The target is the tRNA threonylcarbamoyladenosine biosynthesis protein TsaE from a Candidatus Saccharibacteria bacterium.

Target sequence: MKVINSADEMKAFGARVGLLARGGEMIELIGDVGTGKTTFTKGLGAGLQVDDDVQSPSFTISREYAARDGLELHHYDFYRLNDPGVVKYELAESIANPQAVTVVEWGETARDVLPADRISFVFRYGPESDIRQCEITIPEKYNYLKEIDQ

Starting minibinder sequence: SRLEALEAKLREMAGDPSYSDDDLLQFVRENFASTDDQLDAINRVAEKVKGSPRAIRRLARAYKVILAQ

A model of the two together, with the target as the first chain:
Amino acid sequence: MKVINSADEMKAFGARVGLLARGGEMIELIGDVGTGKTTFTKGLGAGLQVDDDVQSPSFTISREYAARDGLELHHYDFYRLNDPGVVKYELAESIANPQAVTVVEWGETARDVLPADRISFVFRYGPESDIRQCEITIPEKYNYLKEIDQ
Amino acid sequence: SRLEALEAKLREMAGDPSYSDDDLLQFVRENFASTDDQLDAINRVAEKVKGSPRAIRRLARAYKVILAQ
Repeated sequence: MKVINSADEMKAFGARVGLLARGGEMIELIGDVGTGKTTFTKGLGAGLQVDDDVQSPSFTISREYAARDGLELHHYDFYRLNDPGVVKYELAESIANPQAVTVVEWGETARDVLPADRISFVFRYGPESDIRQCEITIPEKYNYLKEIDQ
Repeated sequence: SRLEALEAKLREMAGDPSYSDDDLLQFVRENFASTDDQLDAINRVAEKVKGSPRAIRRLARAYKVILAQ
């Protein structure tokens, strides 16, 4: 369980993941509205050296960003979707792409296409308004990321 | 059937770069009466072309536009 004390610290946490990413990572972000999923993803984009401002895909459902070293950030948000439809197949192609770092918010309706050995961040509200808690799961195939769980 | 012919055409368009994304979206809007029918048609065709990244991305773009309207 990692404790995150501010939005700036949440961005820094995401940036550490982005700095270590090699391509091919599948990251699921779990948590209620306001727990920091999009703030984490903005940090992730910074660590990947994405040229544009990372924003929640929201009504566009997904966005793709060019990143460092020919990598790409693929960001999916299934908020308010009962059935992602064809977008599930687009997500599956992102996950299979070795140049893509794939991040999914609100992925329950698409969980059947997410690999079992995926990276998982579960964000929760902490005891005070700016505090967040994060449960981190990093499969063995991503062992180069284990240092973020400090 | 008519439905099968329409879906075969949609599949052809999704895989052929000579059709624009606007061409594909216009075809779906003109030939499927309701938003639900439009989304269903896209999803049925997507099942048949799920090994083609280009076709999937084009169908997904149309799907997202229809969801937003």

All structures and binding effects described here are predicted by a model, not measured in experiments.

Q: What does Y63F/L67F, in the binder's fourth helix, do to the starting design?

A: It is predicted to boost binding. Without its hydroxyl, residue 63 gives up a hydrogen bond to the backbone of target D83 and sits against target I61, L81, V86 and V87. L67 only grazed target I61, whereas F67 meets I61, R80 and L81. The two rings probably suit this largely nonpolar patch, though neither can be credited alone. This design becomes the template, the running best on which further changes are made.

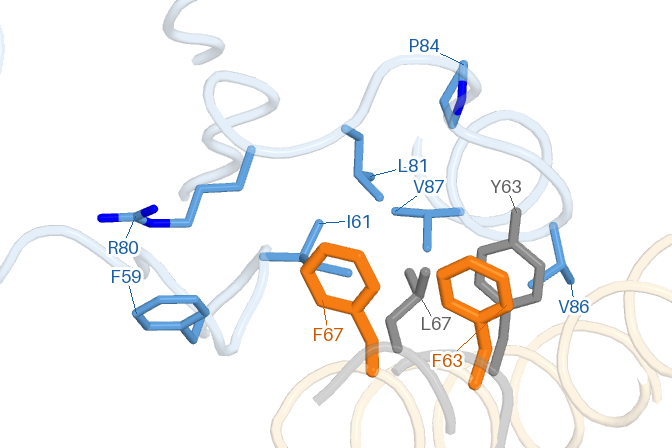
Y63F/L67F, with old side chains in gray, new ones in orange, and target residues including I61, L81 and V86 in blue. Each close-up shows one of several predicted models, with close polar atoms joined by dashes; the discussion ignores those that don't recur across predictions.

Q: How does N31S/V65A compare with the template?

A: It is a better predicted binder. Neither loop position 31 nor helix position 65 steadily touches the target before or after, and binder A68 loses a contact with target F59, so the contacts do not explain the gain. Both changes carry forward.

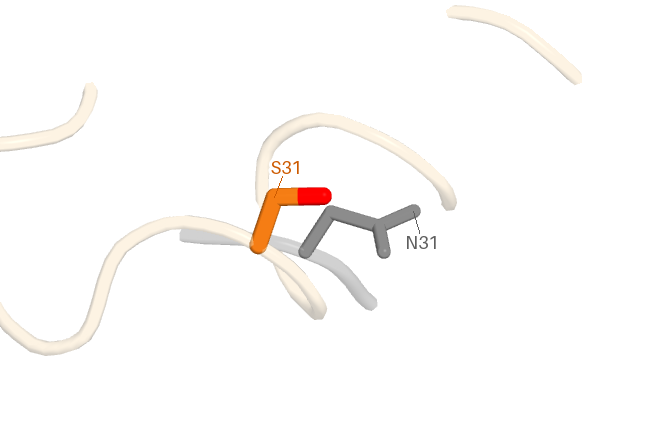
N31S, with no target residue close enough to draw.

Q: What follows from D23E/V28I in the binder's second helix?

A: Predicted binding is about the same. Both changes preserve the side chain's character at positions with no lasting target contact. The template stays as it is.

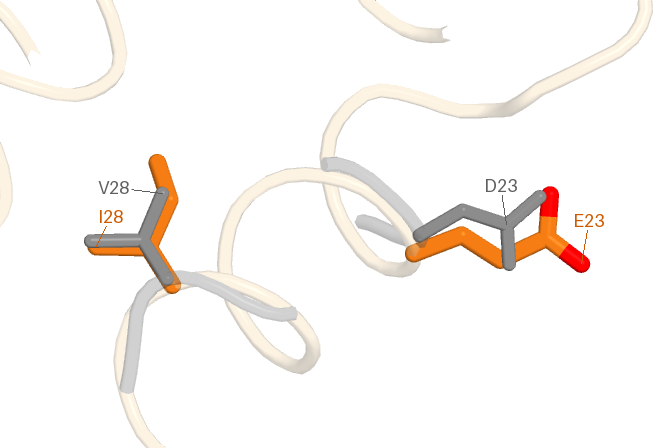
D23E/V28I, with no target residue nearby.

Q: How does E47I/A60Y fare?

A: Predicted binding is weaker. In the third helix, I47 cannot make the hydrogen bond that E47 made to target Y89. In the fourth, Y60 gains one to target S62, while binder K64 loses both its own bond to S62 and its salt bridge to target E90. The bulky tyrosine may be displacing the lysine.

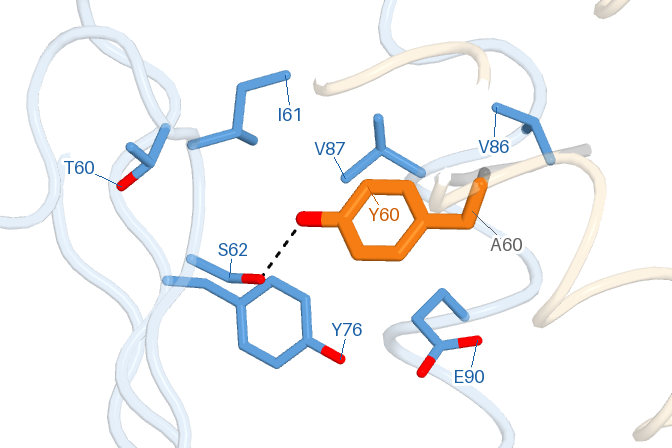
A60Y among target residues including S62, V86, V87 and E90.

Q: What happens with K50L/P53G/K64S?

A: The design is far less likely to bind, by the model. L50 still rests on target Y89, but G53 hardly reaches target E93, which the proline lay against. The short, neutral S64 loses the links to target S62 and E90. Losing that charge pair is a plausible cause, though glycine could also loosen the fourth helix.

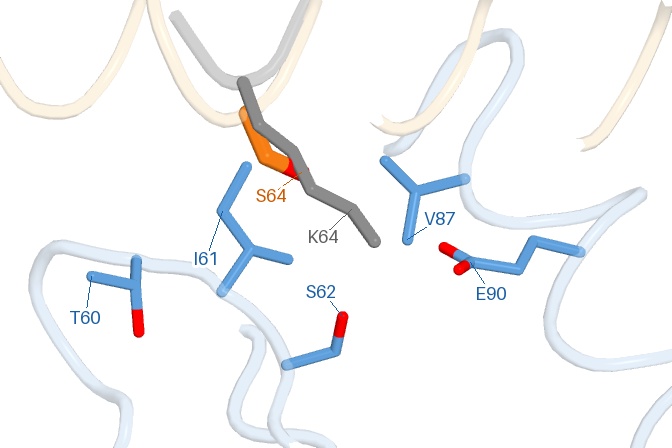
K64S beside target T60, I61, S62, V87 and E90.

Q: What is the effect of A46V/F67M?

A: It is predicted to diminish binding sharply. In the template, A46 lies against target V86 and F67 covers target I61, R80 and L81. The model cannot place this design reliably, so crowding by valine and the loss of a flat ring are only possible explanations.

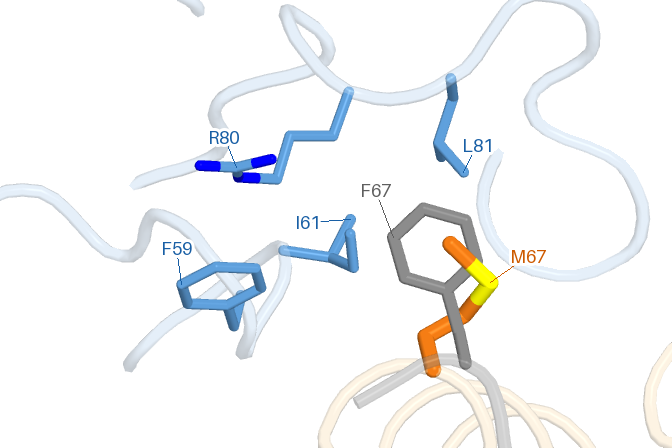
F67M with target F59, I61, R80 and L81.

Q: How does the template respond to K50E/S52P/F63V?

A: Predicted binding is much weaker, and no dependable bound arrangement emerges. Valine may be too small to span target I61, L81, V86 and V87 as F63 does. The accompanying loop changes reverse a charge beside target Y89 and constrain the backbone near target E93, and could matter too.

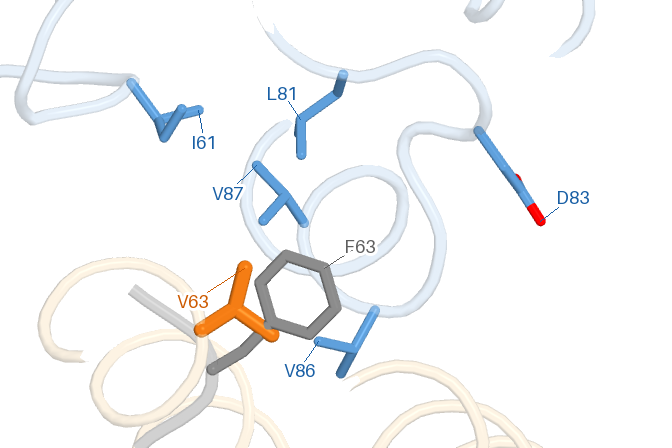
F63V with target I61, L81, D83, V86 and V87.

Q: What does K64R/F67Y do in the fourth helix?

A: It makes a far poorer predicted binder. R64 keeps the links to target S62 and E90 and adds a hydrogen bond to the backbone of target T60. Y67 stays on target I61 and L81 and bonds to the backbone of R80. These contacts do not explain the drop, but in general a new hydrogen bond need not repay the cost of taking polar groups out of water.

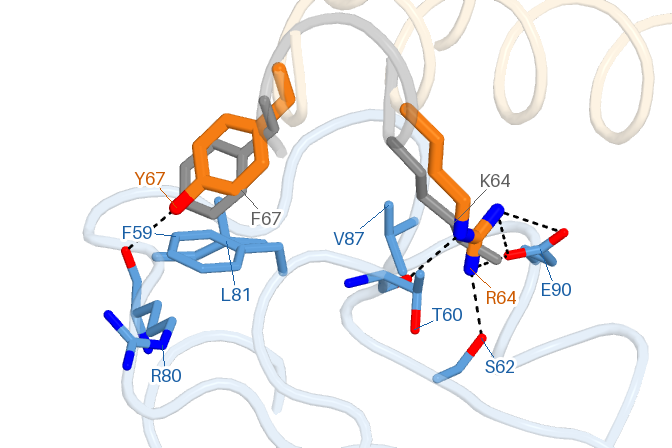
K64R/F67Y near target residues including T60, S62, R80 and E90.

Q: What comes of D37G/K50P?

A: The design is less likely to bind, by the model. P50 loses the lysine's contact with target Y89, and binder E47 no longer hydrogen-bonds to that tyrosine. Position 37 has no regular target partner, although glycine there might destabilize the third helix.

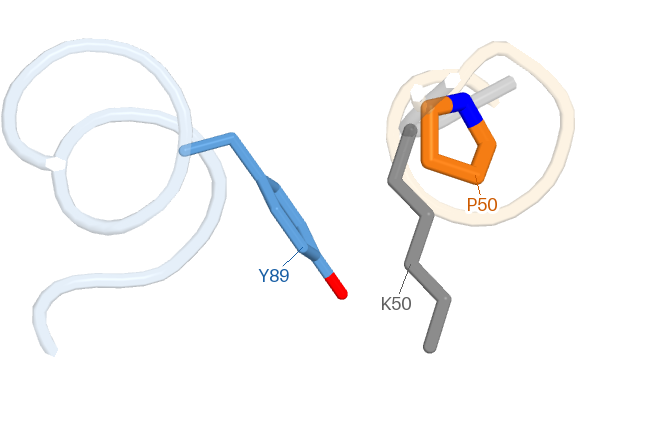
K50P with target Y89.

Q: Where does I56K/F67Y stand against the template?

A: Its predicted binding is far weaker. In the fourth helix, I56 nestles among target V86, Y89 and E90, whereas K56 keeps only Y89, and binder E47 and K50 stop packing against that ring. A charge probably fits this enclosed spot badly. Y67 again bonds to the backbone of target R80 and may share responsibility.

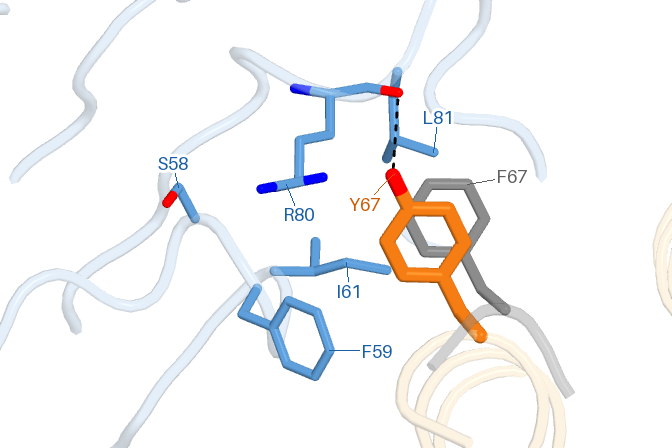
F67Y beside target S58, F59, I61, R80 and L81.

Q: What does the model make of I42V/A60M?

A: The pair is predicted to diminish binding greatly. Binder I42 and A60 both touch target V86, and A60 also meets target E90. The new complex is too uncertain to read contacts from, but methionine may need more room than position 60 offers.

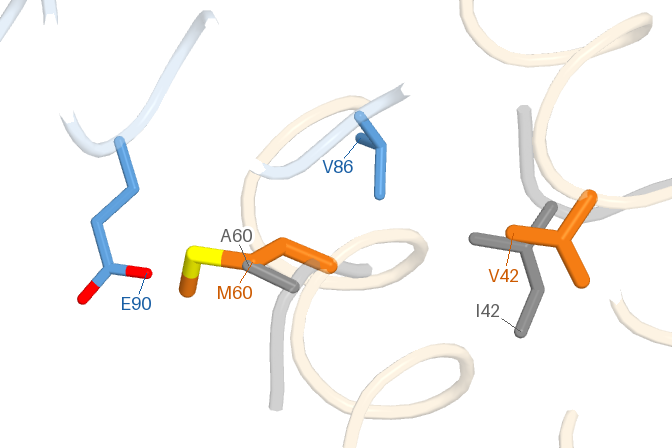
I42V/A60M with target V86 and E90.

Q: How does E47R/F67L turn out?

A: It is a poorer predicted binder. R47 lies against target Y89 without the glutamate's hydrogen bond. L67 keeps target I61 but loses R80 and L81, and binder F63 also parts from L81. This fits a role for the ring at 67 without isolating it.

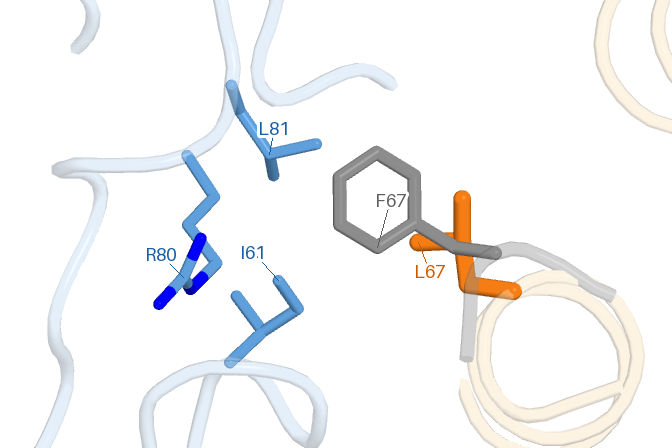
F67L next to target I61, R80 and L81.

Q: What results from S52N/A60V/F67A?

A: The design is much less likely to bind, by the model. N52 loses the serine's faint contact with target E93, V60 retains target V86 and E90, and A67 reaches only target I61. Uncovering target R80 and L81 probably hurts, as may a branched side chain at 60.

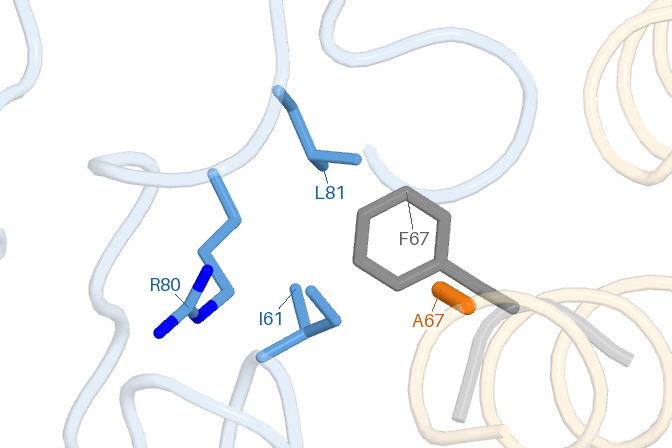
F67A facing target I61, R80 and L81.

Q: What is the outcome of F27K/F32P/A55M?

A: Predicted binding is stronger. These positions, in the second helix, a loop and the fourth helix, make no consistent target contact in either form. Elsewhere, binder A68 regains target F59 while binder I42 leaves target V86. The contacts offer no clear explanation, and the effect may act through the binder's own fold. This design becomes the template.

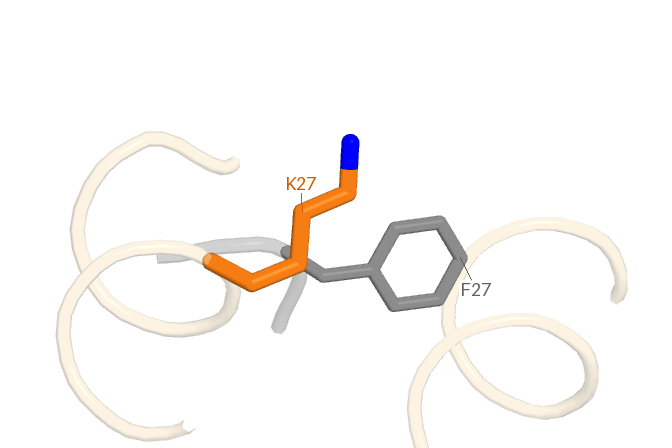
F27K, with no target residue within drawing range.

Q: How does K50R/L59M compare with this template?

A: It is predicted to diminish binding. R50 leans on target Y89 as lysine did, and M59, like leucine, only brushes target V86. The similar contacts leave the decline unexplained.

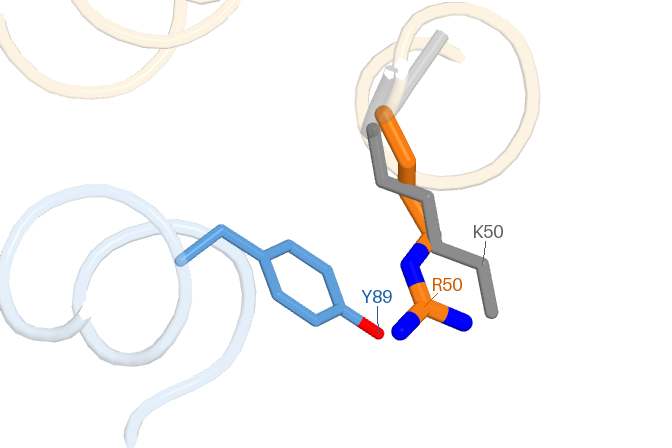
K50R alongside target Y89.

Q: What happens with A60L/F67A?

A: The design is a much poorer predicted binder. L60 adds a contact with target V87, but A67 scarcely reaches the patch that F67 covered. Binder E47, P53 and I56 lose packing against target Y89, E93 and E90 respectively, suggesting that leucine may wedge the surfaces apart.

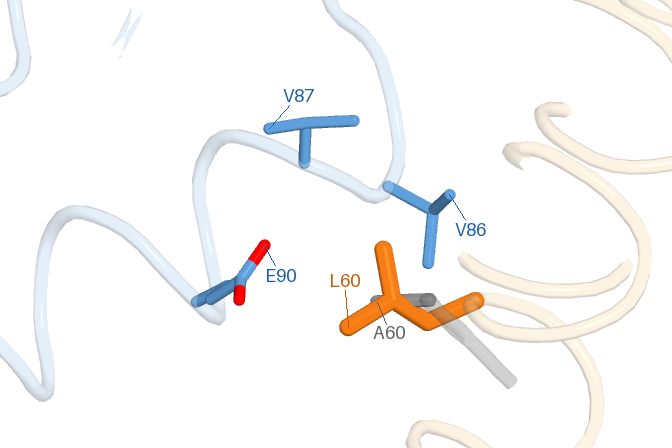
A60L with target V86, V87 and E90.

Q: What effect does E47T/K50W have?

A: Predicted binding is far weaker. T47 keeps a hydrogen bond to target Y89 but no longer lies against it, while W50 takes over the lysine's contact with that ring. Such modest differences do not readily account for so large a fall.

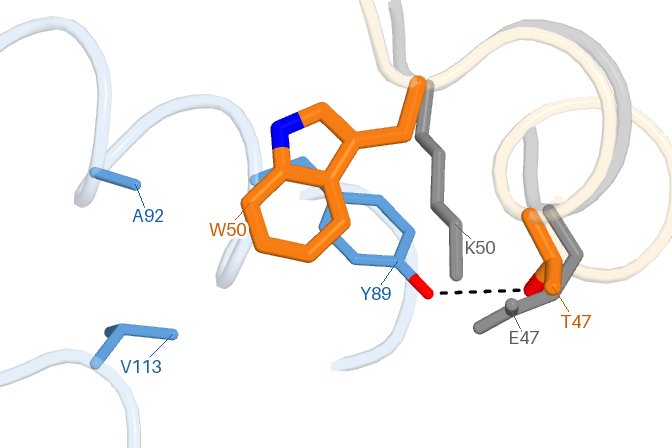
E47T/K50W near target Y89, A92 and V113.

Q: How does A60P/A68V fare?

A: It is far less likely to bind, by the model, which finds no trustworthy placement. A60 sat against target V86 and E90, and A68 against target F59. Proline lacks the backbone hydrogen that a helix relies on and probably distorts the fourth helix, though V68 may contribute.

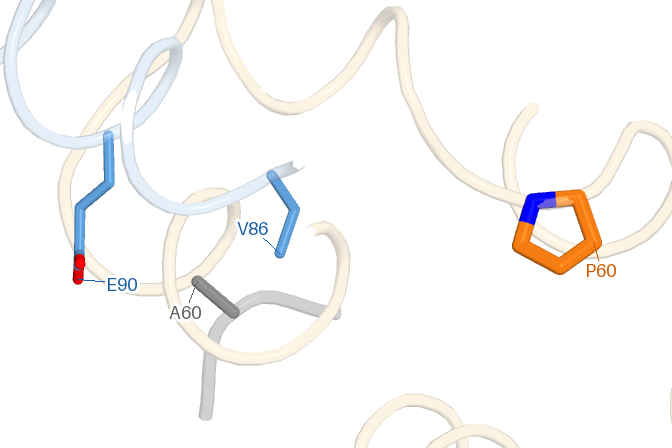
A60P laid onto the template's pose, with target V86 and E90.

The best design overall carries F27K/N31S/F32P/A55M/Y63F/V65A/L67F and is a far better predicted binder than the start.

Final sequence: SRLEALEAKLREMAGDPSYSDDDLLQKVRESPASTDDQLDAINRVAEKVKGSPRMIRRLARAFKAIFAQ

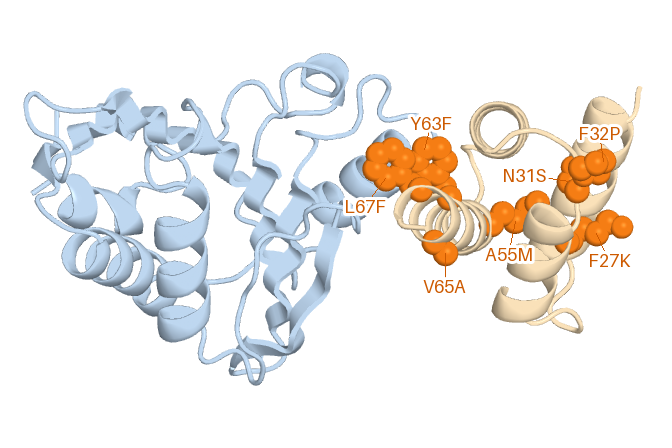
The final complex, with the target pale blue, the binder pale orange and side chains that differ from the start as orange spheres.

The predictions favor an interface carried by the binder's third and fourth helices. Phenylalanines at 63 and 67 cover the patch around target I61 and L81, while a nonpolar I56 and a small A60 fit against target V86 and E90. Binder K64 links target S62 and E90, and binder E47 and K50 hold target Y89. Binder N43 bonds to the backbone of target V86 and binder R57 pairs with target E64, though neither is varied.

The predictions disfavor designs with anything larger than alanine at 60, smaller side chains at 63 or 67, tyrosine at 67, a charge at 56, or replacements for E47, K50 and K64. Because changes always come in groups, each of these preferences is an inference. Positions away from the interface also deserve attention, since changes there can strengthen predicted binding.